# Side chains at the interface of a minibinder

The target is an Xcc1710-like domain-containing protein from Maricaulaceae.

Target sequence: MASELRVPAIDAFGDGGFRIGGVRKDGATLILDGAARAWTGAPDSPAGLAPEHFDDLIGARLRPDVVVLGAGARLVHPPADVRRAFREAGIGLEVMDTGSACRAYNLLASEARRVYAALLPV

Starting binder sequence: SDEEEFRAYFAASEVIAKYIAKAYEGVPSEGGELRLKPKELSEEEKRRIREGVEEFWRMREAIHEKFKNQ

Computed backbone of the complex, before any changes:
């Protein structure tokens, strides 16, 4: 299995975006495959999430052990079909407010554990 | 059941939430951002956080094994 370079930690969040590896990312953000990218099509709230919003994460070439979902200012659970899609893919889903998600991502990701993130901004 | 499985994952999330609070502070930065600053921790505190993270991963593996055929 080819080794994957780790993404630099999430440095900051707030004001509608994130700072990752010293670089500002505005808006909803995905972290996978060693990089951050825009999460196009992300709804304003987890209630609007559907399985297709996670296609890039679930279909990633290197399957994660866990995806951390940053749900915005407070914990709001995604619809059941989202949880079912992750369960069927064999991928863990951790749901928490965005600030907690950023901290969890930094704490959980390691060379031994592949962790991706889907982050709604605050 | 779906409810039992959800509750089990919630218990794992509570474990990691505990250790997140021990590891990081948020501090103001330019542009209205909240910068994630690691707390200054003793070696014992760092060790306990690593153990907590491993407990989280063990819990998730156990939940996966329990519910993978449901």
């Amino acid at each position: 299995m080819a080794s994957e370079l780790r993404v630099p930690a999430i440095d900051a969040f707030g004001d509608g975006g994130f700072r990752i590896g010293g670089v500002r990312k505005d808006g909803a953000t995905l972290i996978l495959d060693g990089a951050a990218r825009a999460w196009t099509g992300a709804p304003d709230s987890p209630a609007g999430l559907a399985p297709e919003h996670f296609d890039d994460l679930i279909g990633a070439r290197l399957r994660p052990d866990v995806v951390v979902l940053g749900a915005g200012a407070r914990l709001v659970h995604p619809p059941a079909d989202v949880r079912r899609a992750f369960r069927e893919a064999g991928i863990g889903l951790e749901v928490m407010d965005t600030g907690s998600a950023c901290r969890a991502y930094n704490l959980l990701a390691s060379e031994a554990r592949r962790v991706y993130a889907a982050l709604l901004p605050v | 059941s779906d409810e039992e499985e959800f509750r089990a994952y919630f218990a794992a999330s509570e474990v990691i939430a505990k250790y997140i609070a021990k590891a990081y502070e948020g501090v103001p930065s330019e542009g209205g951002e909240l910068r994630l600053k690691p707390k200054e921790l003793s070696e014992e505190e760092k060790r306990r956080i690593r153990e907590g993270v491993e407990e989280f991963w063990r819990m998730r593996e156990a939940i996966h094994e329990k519910f993978k055929n449901q």

Nothing here was measured at the bench: every structure and outcome is a computed prediction.

## The first strand and first helix

Step 1 makes the edit E25W, and the design scores level with the start, which remains the parent, the best design so far. Binder Glu25, in the first strand, only brushes target Arg103, and tryptophan does the same. Some packing appears elsewhere, including binder Tyr24 against target Pro8, but the large ring itself finds no steady partner.

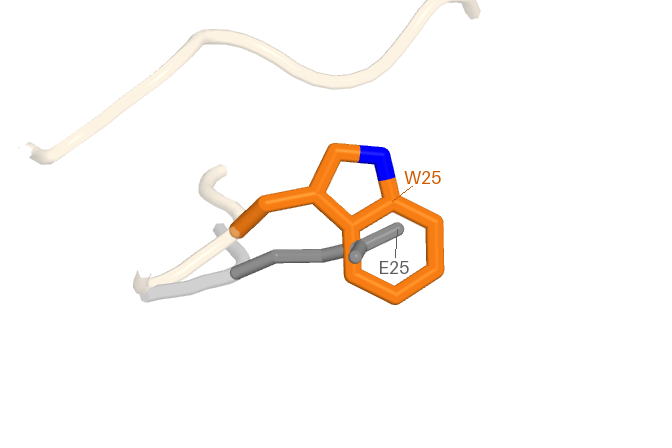
E25W, with no target residue near enough to draw; close-ups show the old side chain in gray, the new in orange and target residues in blue. These views use one predicted model apiece and draw its polar contacts as dashes; the description keeps to bonds found in a majority of the models.

Step 2, E5S, leaves the modelled interface about as good as before. In the first helix, binder Glu5 lies against target Arg87 and forms a salt bridge with it, whereas the short, neutral serine hardly reaches it. The bridge seems to contribute little, as is common where water competes for the charges. The parent keeps Glu5.

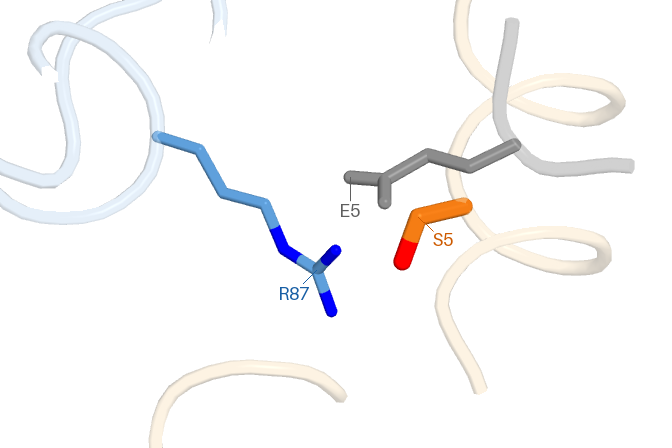
E5S beside target Arg87.

## The strand that pairs with the target

Step 3, L36V, is predicted to boost binding and gives a new parent. Both residues, in the binder's second strand, make a backbone hydrogen bond with target Asp11 and touch Ile10, Asp11 and Phe13. Valine gives up leucine's reach to target Cys102 and Arg103 but adds Ala12, while binder Val27 comes against target Phe13. Valine branches close to the backbone and generally suits strands, which may explain the gain.

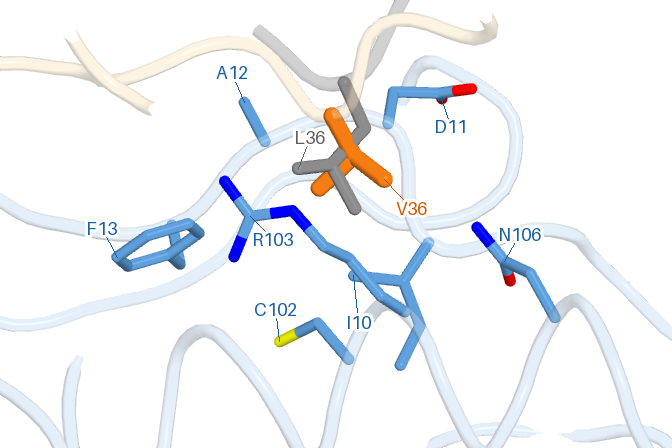
L36V among target Ile10, Asp11, Ala12, Phe13, Cys102 and Arg103.

With R35P in step 4, the modelled interface deteriorates sharply, and the edit is dropped. Binder Arg35 only grazes target Asp11 and Ala12, and proline grazes Asp11. Yet the binder shifts: its Gly32 and Leu34 form new backbone hydrogen bonds with target Phe13 and Asp11, respectively, and its Glu33 loses a salt bridge to target Arg24. Proline has a constrained backbone and no amide hydrogen, so it probably distorts the strand pairing.

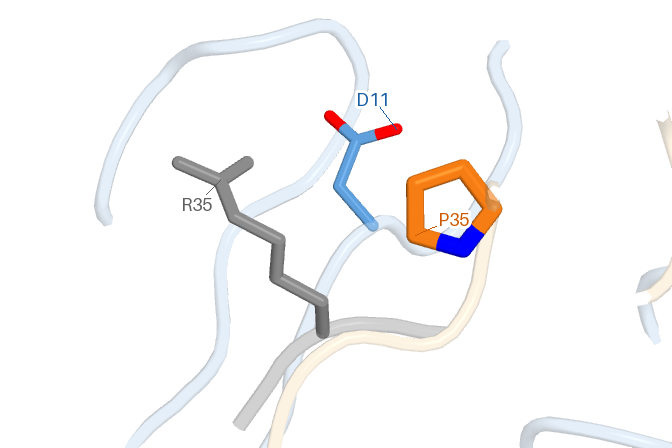
R35P near target Asp11, with the old binder laid onto the new pose.

## The first helix, away from the target

Step 5 introduces Y9N, which scores above the parent and is carried forward. Neither tyrosine nor asparagine at this first-helix position keeps up any contact with the target. Elsewhere, binder Arg60 gains packing against target Val66, but the contacts do not really explain the improvement.

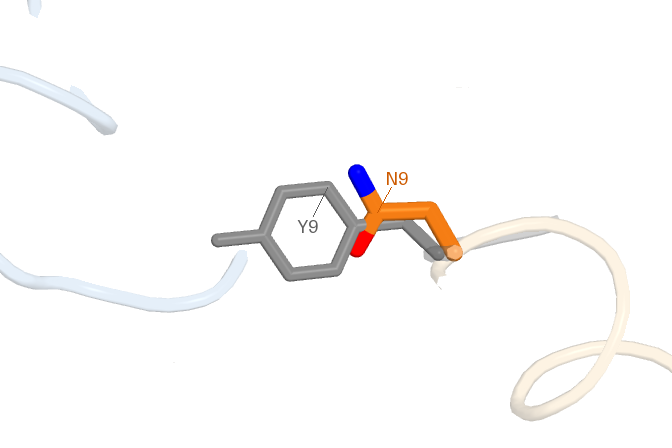
Y9N, with no target residue close enough to show.

## Along the second strand

In step 6, R35I makes no appreciable difference to the calculation, so binder Arg35 stays. Like arginine, isoleucine only skims target Asp11 and Ala12. Since the charge can go at no evident cost, proline's effect more likely comes from the backbone.

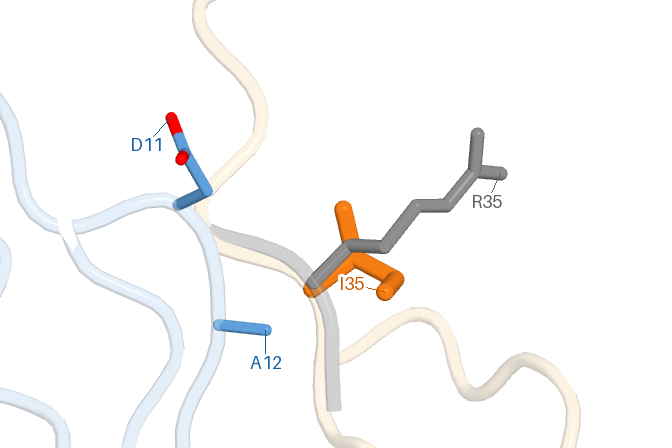
R35I beside target Asp11 and Ala12.

Step 7, G32H, is predicted to diminish binding greatly and is not kept. Binder Gly32 lightly touches target Phe13, Gly14 and Asp15, while histidine rests against Phe13 and hydrogen-bonds to its backbone. Binder Leu34 then switches its backbone hydrogen bond from target Phe13 to Asp11, and binder Glu33 loses target Ala12 and Arg24. The pattern resembles that of R35P. A side chain here apparently pushes the strand out of register, at a cost the new contacts do not repay.

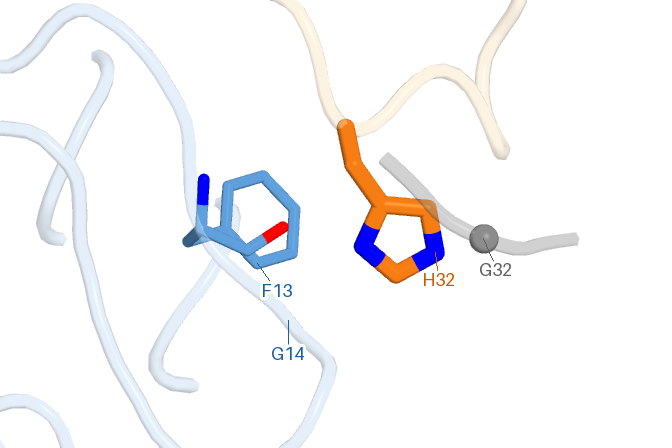
G32H with target Phe13 and Gly14, the old binder overlaid on the new pose.

## The two helices

Step 8 tries H64R, and predicted binding holds steady. Late in the second helix, binder His64 makes glancing contact with target Gly90. Arginine also approaches target Asp65 but forms no salt bridge, and the bridge between binder Glu61 and target Arg113 is lost. The parent is unchanged.

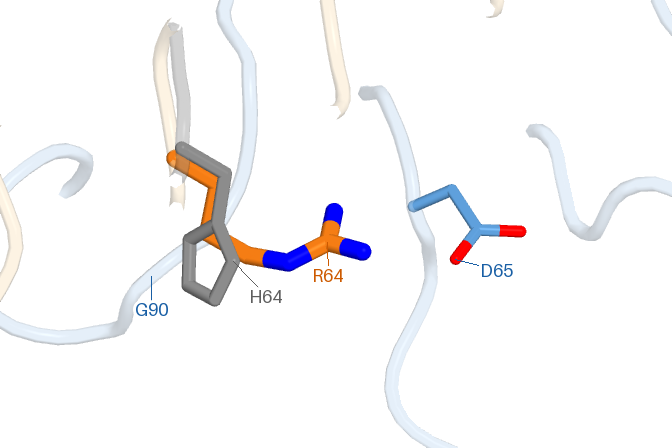
H64R near target Asp65 and Gly90.

I20A, in step 9, yields what is expected to be a stronger binder, and this becomes the parent. Binder Ile20, in the first helix, sits against target Arg103 and Ala104; alanine keeps both and adds Leu107. Along the same helix, binder Phe6 gains target His77 and Arg83, and binder Phe10 gains target Leu75, although binder Val36 loses some packing. Plausibly the small, helix-friendly alanine lets the whole helix settle closer, so that removing atoms extends the contact.

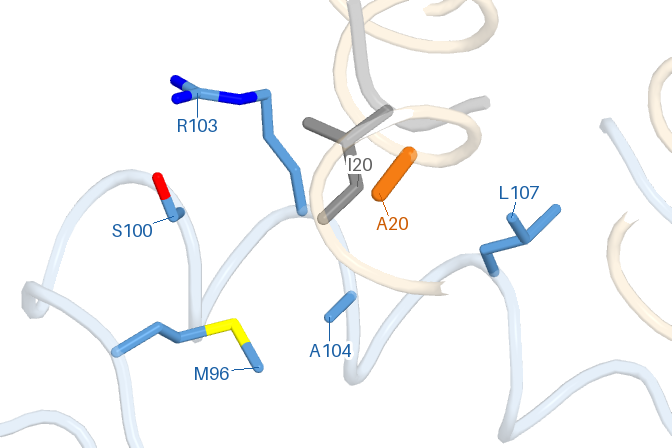
I20A facing target Met96, Ser100, Arg103, Ala104 and Leu107.

## Charged positions on the strand and helices

Step 10, R35V, scores about the same as this parent and is set aside. Valine, like binder Arg35, has only slight contact with target Asp11 and Ala12. The residue that helps at binder position 36 brings nothing next door, perhaps because neighbouring side chains in a strand point in opposite directions.

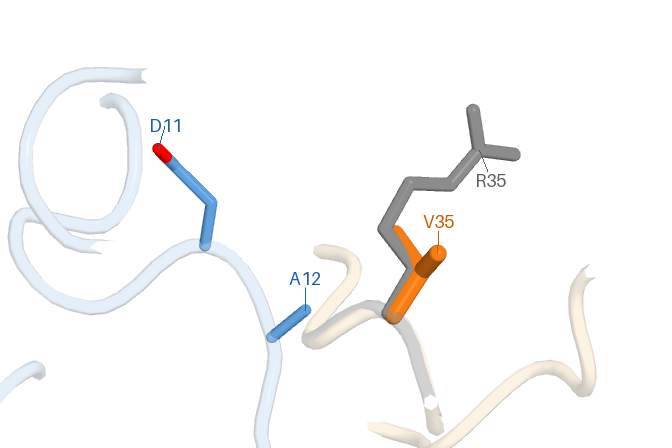
R35V next to target Asp11 and Ala12.

The calculation is indifferent to R50K in step 11, and the parent keeps Arg50. Both side chains are long and positive, and neither engages the target steadily from this spot in the second helix. Binder Pro38 and Leu41 lose their respective contacts with target Pro8 and Leu5, without evident penalty.

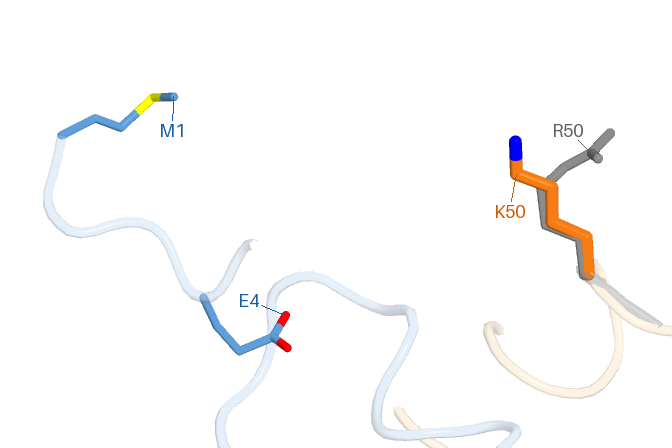
R50K with target Met1 and Glu4.

Step 12, E5Q, leaves expected binding essentially unchanged and is not adopted. Glutamine still lies against target Arg87, with a hydrogen bond replacing the salt bridge of binder Glu5. Together with the serine variant, this suggests that the position does not need a negative charge.

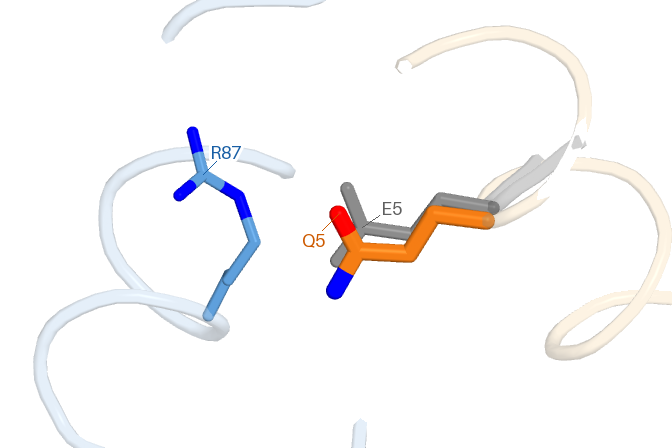
E5Q against target Arg87.

In step 13, R35E is neither favored nor disfavored, so the parent stands. Where binder Arg35 merely brushes the target, glutamate forms a salt bridge with target Arg19. That arginine already pairs with binder Glu33, and a second partner may do little more than repay the cost of shedding water.

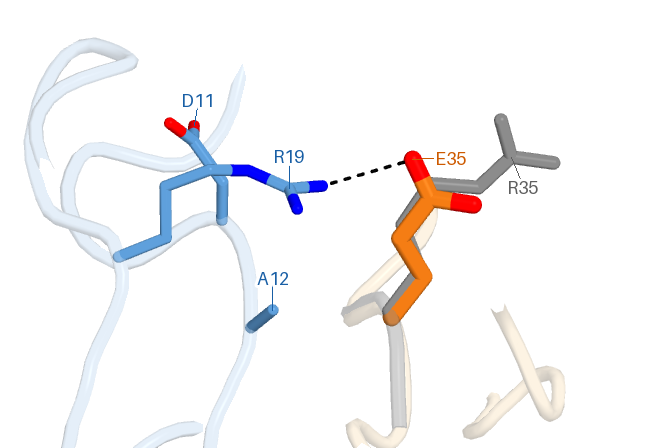
R35E with target Asp11, Ala12 and Arg19.

## The loop and second helix

Step 14 makes L41M, which scores on a par with the parent. Binder Leu41, in the loop before the second helix, touches target Leu5, while the more flexible methionine holds no steady contact. As in step 11, this small hydrophobic contact looks dispensable. Leucine stays.

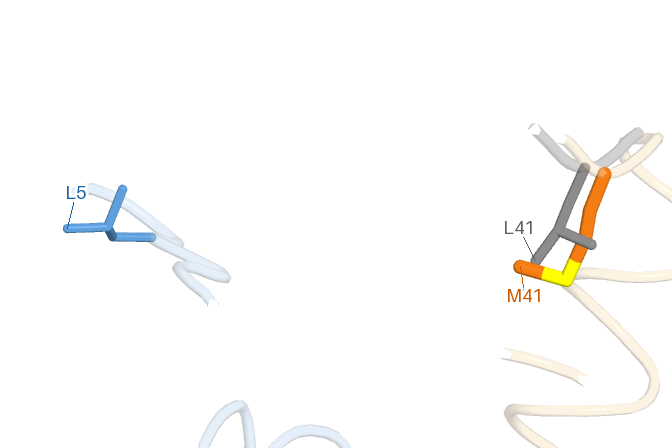
L41M near target Leu5.

With V53M in step 15, the modelled interface neither improves nor deteriorates. Binder Val53, in the second helix, meets target Leu107 and Glu111, and the longer methionine finds no further partner. Some packing disappears elsewhere, including binder Phe56 against target Val66. Valine appears large enough and is retained.

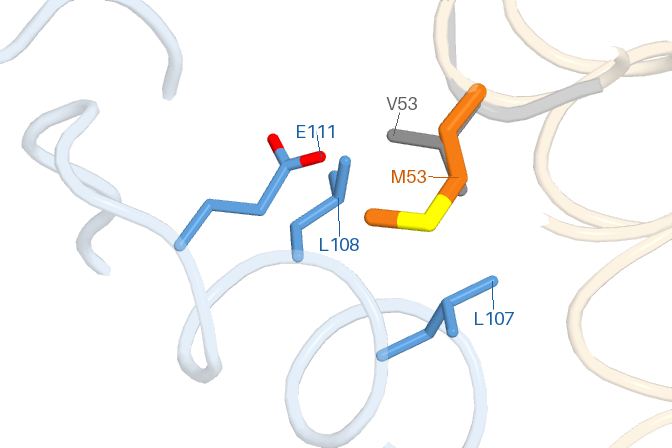
V53M facing target Leu107, Leu108 and Glu111.

Step 16, E61Y, is predicted to leave binding much as it is. Binder Glu61, further along that helix, forms a salt bridge with target Arg113, whereas tyrosine has no lasting target contact. Here too a charge pair seems to carry little weight by itself. The edit is not carried forward.

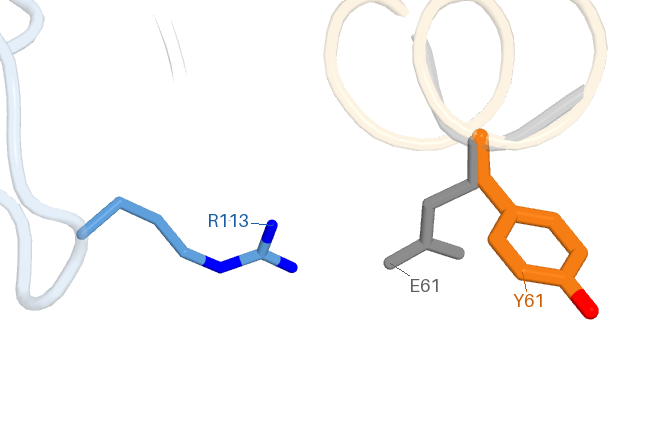
E61Y beside target Arg113.

## Around target Phe13 and Arg103

In step 17, V36W scores about even with the parent, which keeps Val36. Tryptophan preserves the backbone hydrogen bond to target Asp11 and the packing with Asp11 and Phe13, and it extends to target Gly99, Cys102 and Arg103. There is evidently room for a large residue, so valine's advantage over leucine is unlikely to be a matter of size alone.

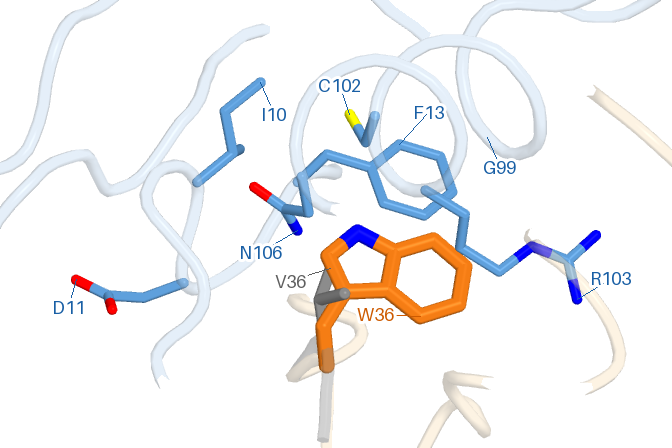
V36W among target Asp11, Phe13, Gly99, Cys102 and Arg103.

Step 18 brings A21D, with no real change in predicted binding. Binder Ala21 scarcely reaches target Arg103, while aspartate forms a salt bridge with it. The attraction may be offset by the cost of drawing both charges away from water. Alanine remains in the parent.

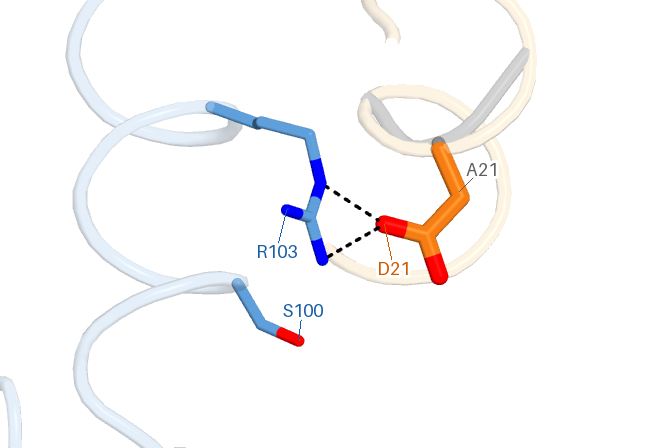
A21D near target Ser100 and Arg103.

Step 19, L34R, is expected to bind about as well as the parent and is not taken up. Like binder Leu34, arginine lies against target Phe13 and shares a backbone hydrogen bond with it, though binder Glu5 loses its packing with target Arg87. The backbone bond needs no particular side chain, and arginine's hydrocarbon stem can probably stand in for leucine against the ring.

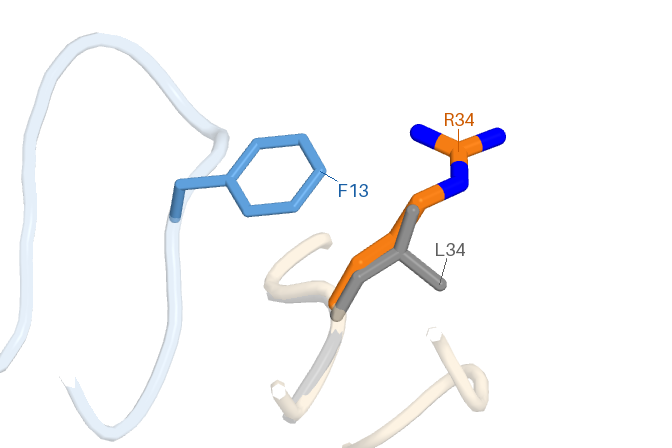
L34R against target Phe13.

## The interface as a whole

The best design combines L36V, Y9N and I20A. It scores far above the start, and its interface is predicted with confidence.

Final binder sequence: SDEEEFRANFAASEVIAKYAAKAYEGVPSEGGELRVKPKELSEEEKRRIREGVEEFWRMREAIHEKFKNQ

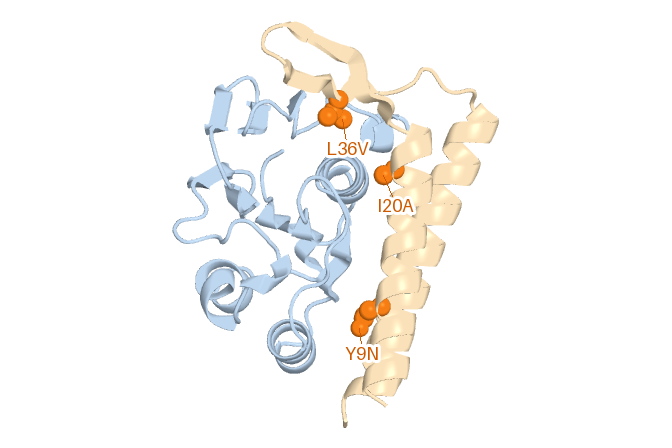
The final complex, with the target pale blue, the binder pale orange and side chains that differ from the start as orange spheres.

The predictions favor, first, a strand held in register. Binder Leu34 and Val36 pair through their backbones with target Phe13 and Asp11, while binder Glu33 bridges to target Arg19 and Arg24. In the binder, valine is preferred to leucine at 36, with tryptophan tolerated; 34 accepts leucine or arginine; and 35 takes charged or branched residues alike. Avoid proline at 35 and keep glycine rather than histidine at 32, since both edits rearrange the pairing and are strongly disfavored.

They also favor close-fitting helices. In the binder's first helix, a small alanine at 20 suits target Arg103, Ala104 and Leu107, the aromatic binder Phe6 and Phe10 meet target His77, and binder Ser13 hydrogen-bonds to target Glu94. Asparagine is preferred to tyrosine at binder position 9, for unclear reasons. In the second helix, binder Phe56 and Trp57 cover the hydrophobic target Val66 and Leu108, and binder Arg60 pairs with target Glu94, although no step tests these three. Extra bulk at binder positions 25 and 53 and added salt bridges at 21 and 35 bring no predicted benefit, so the calculation appears to reward backbone pairing and fit more than additional contacts.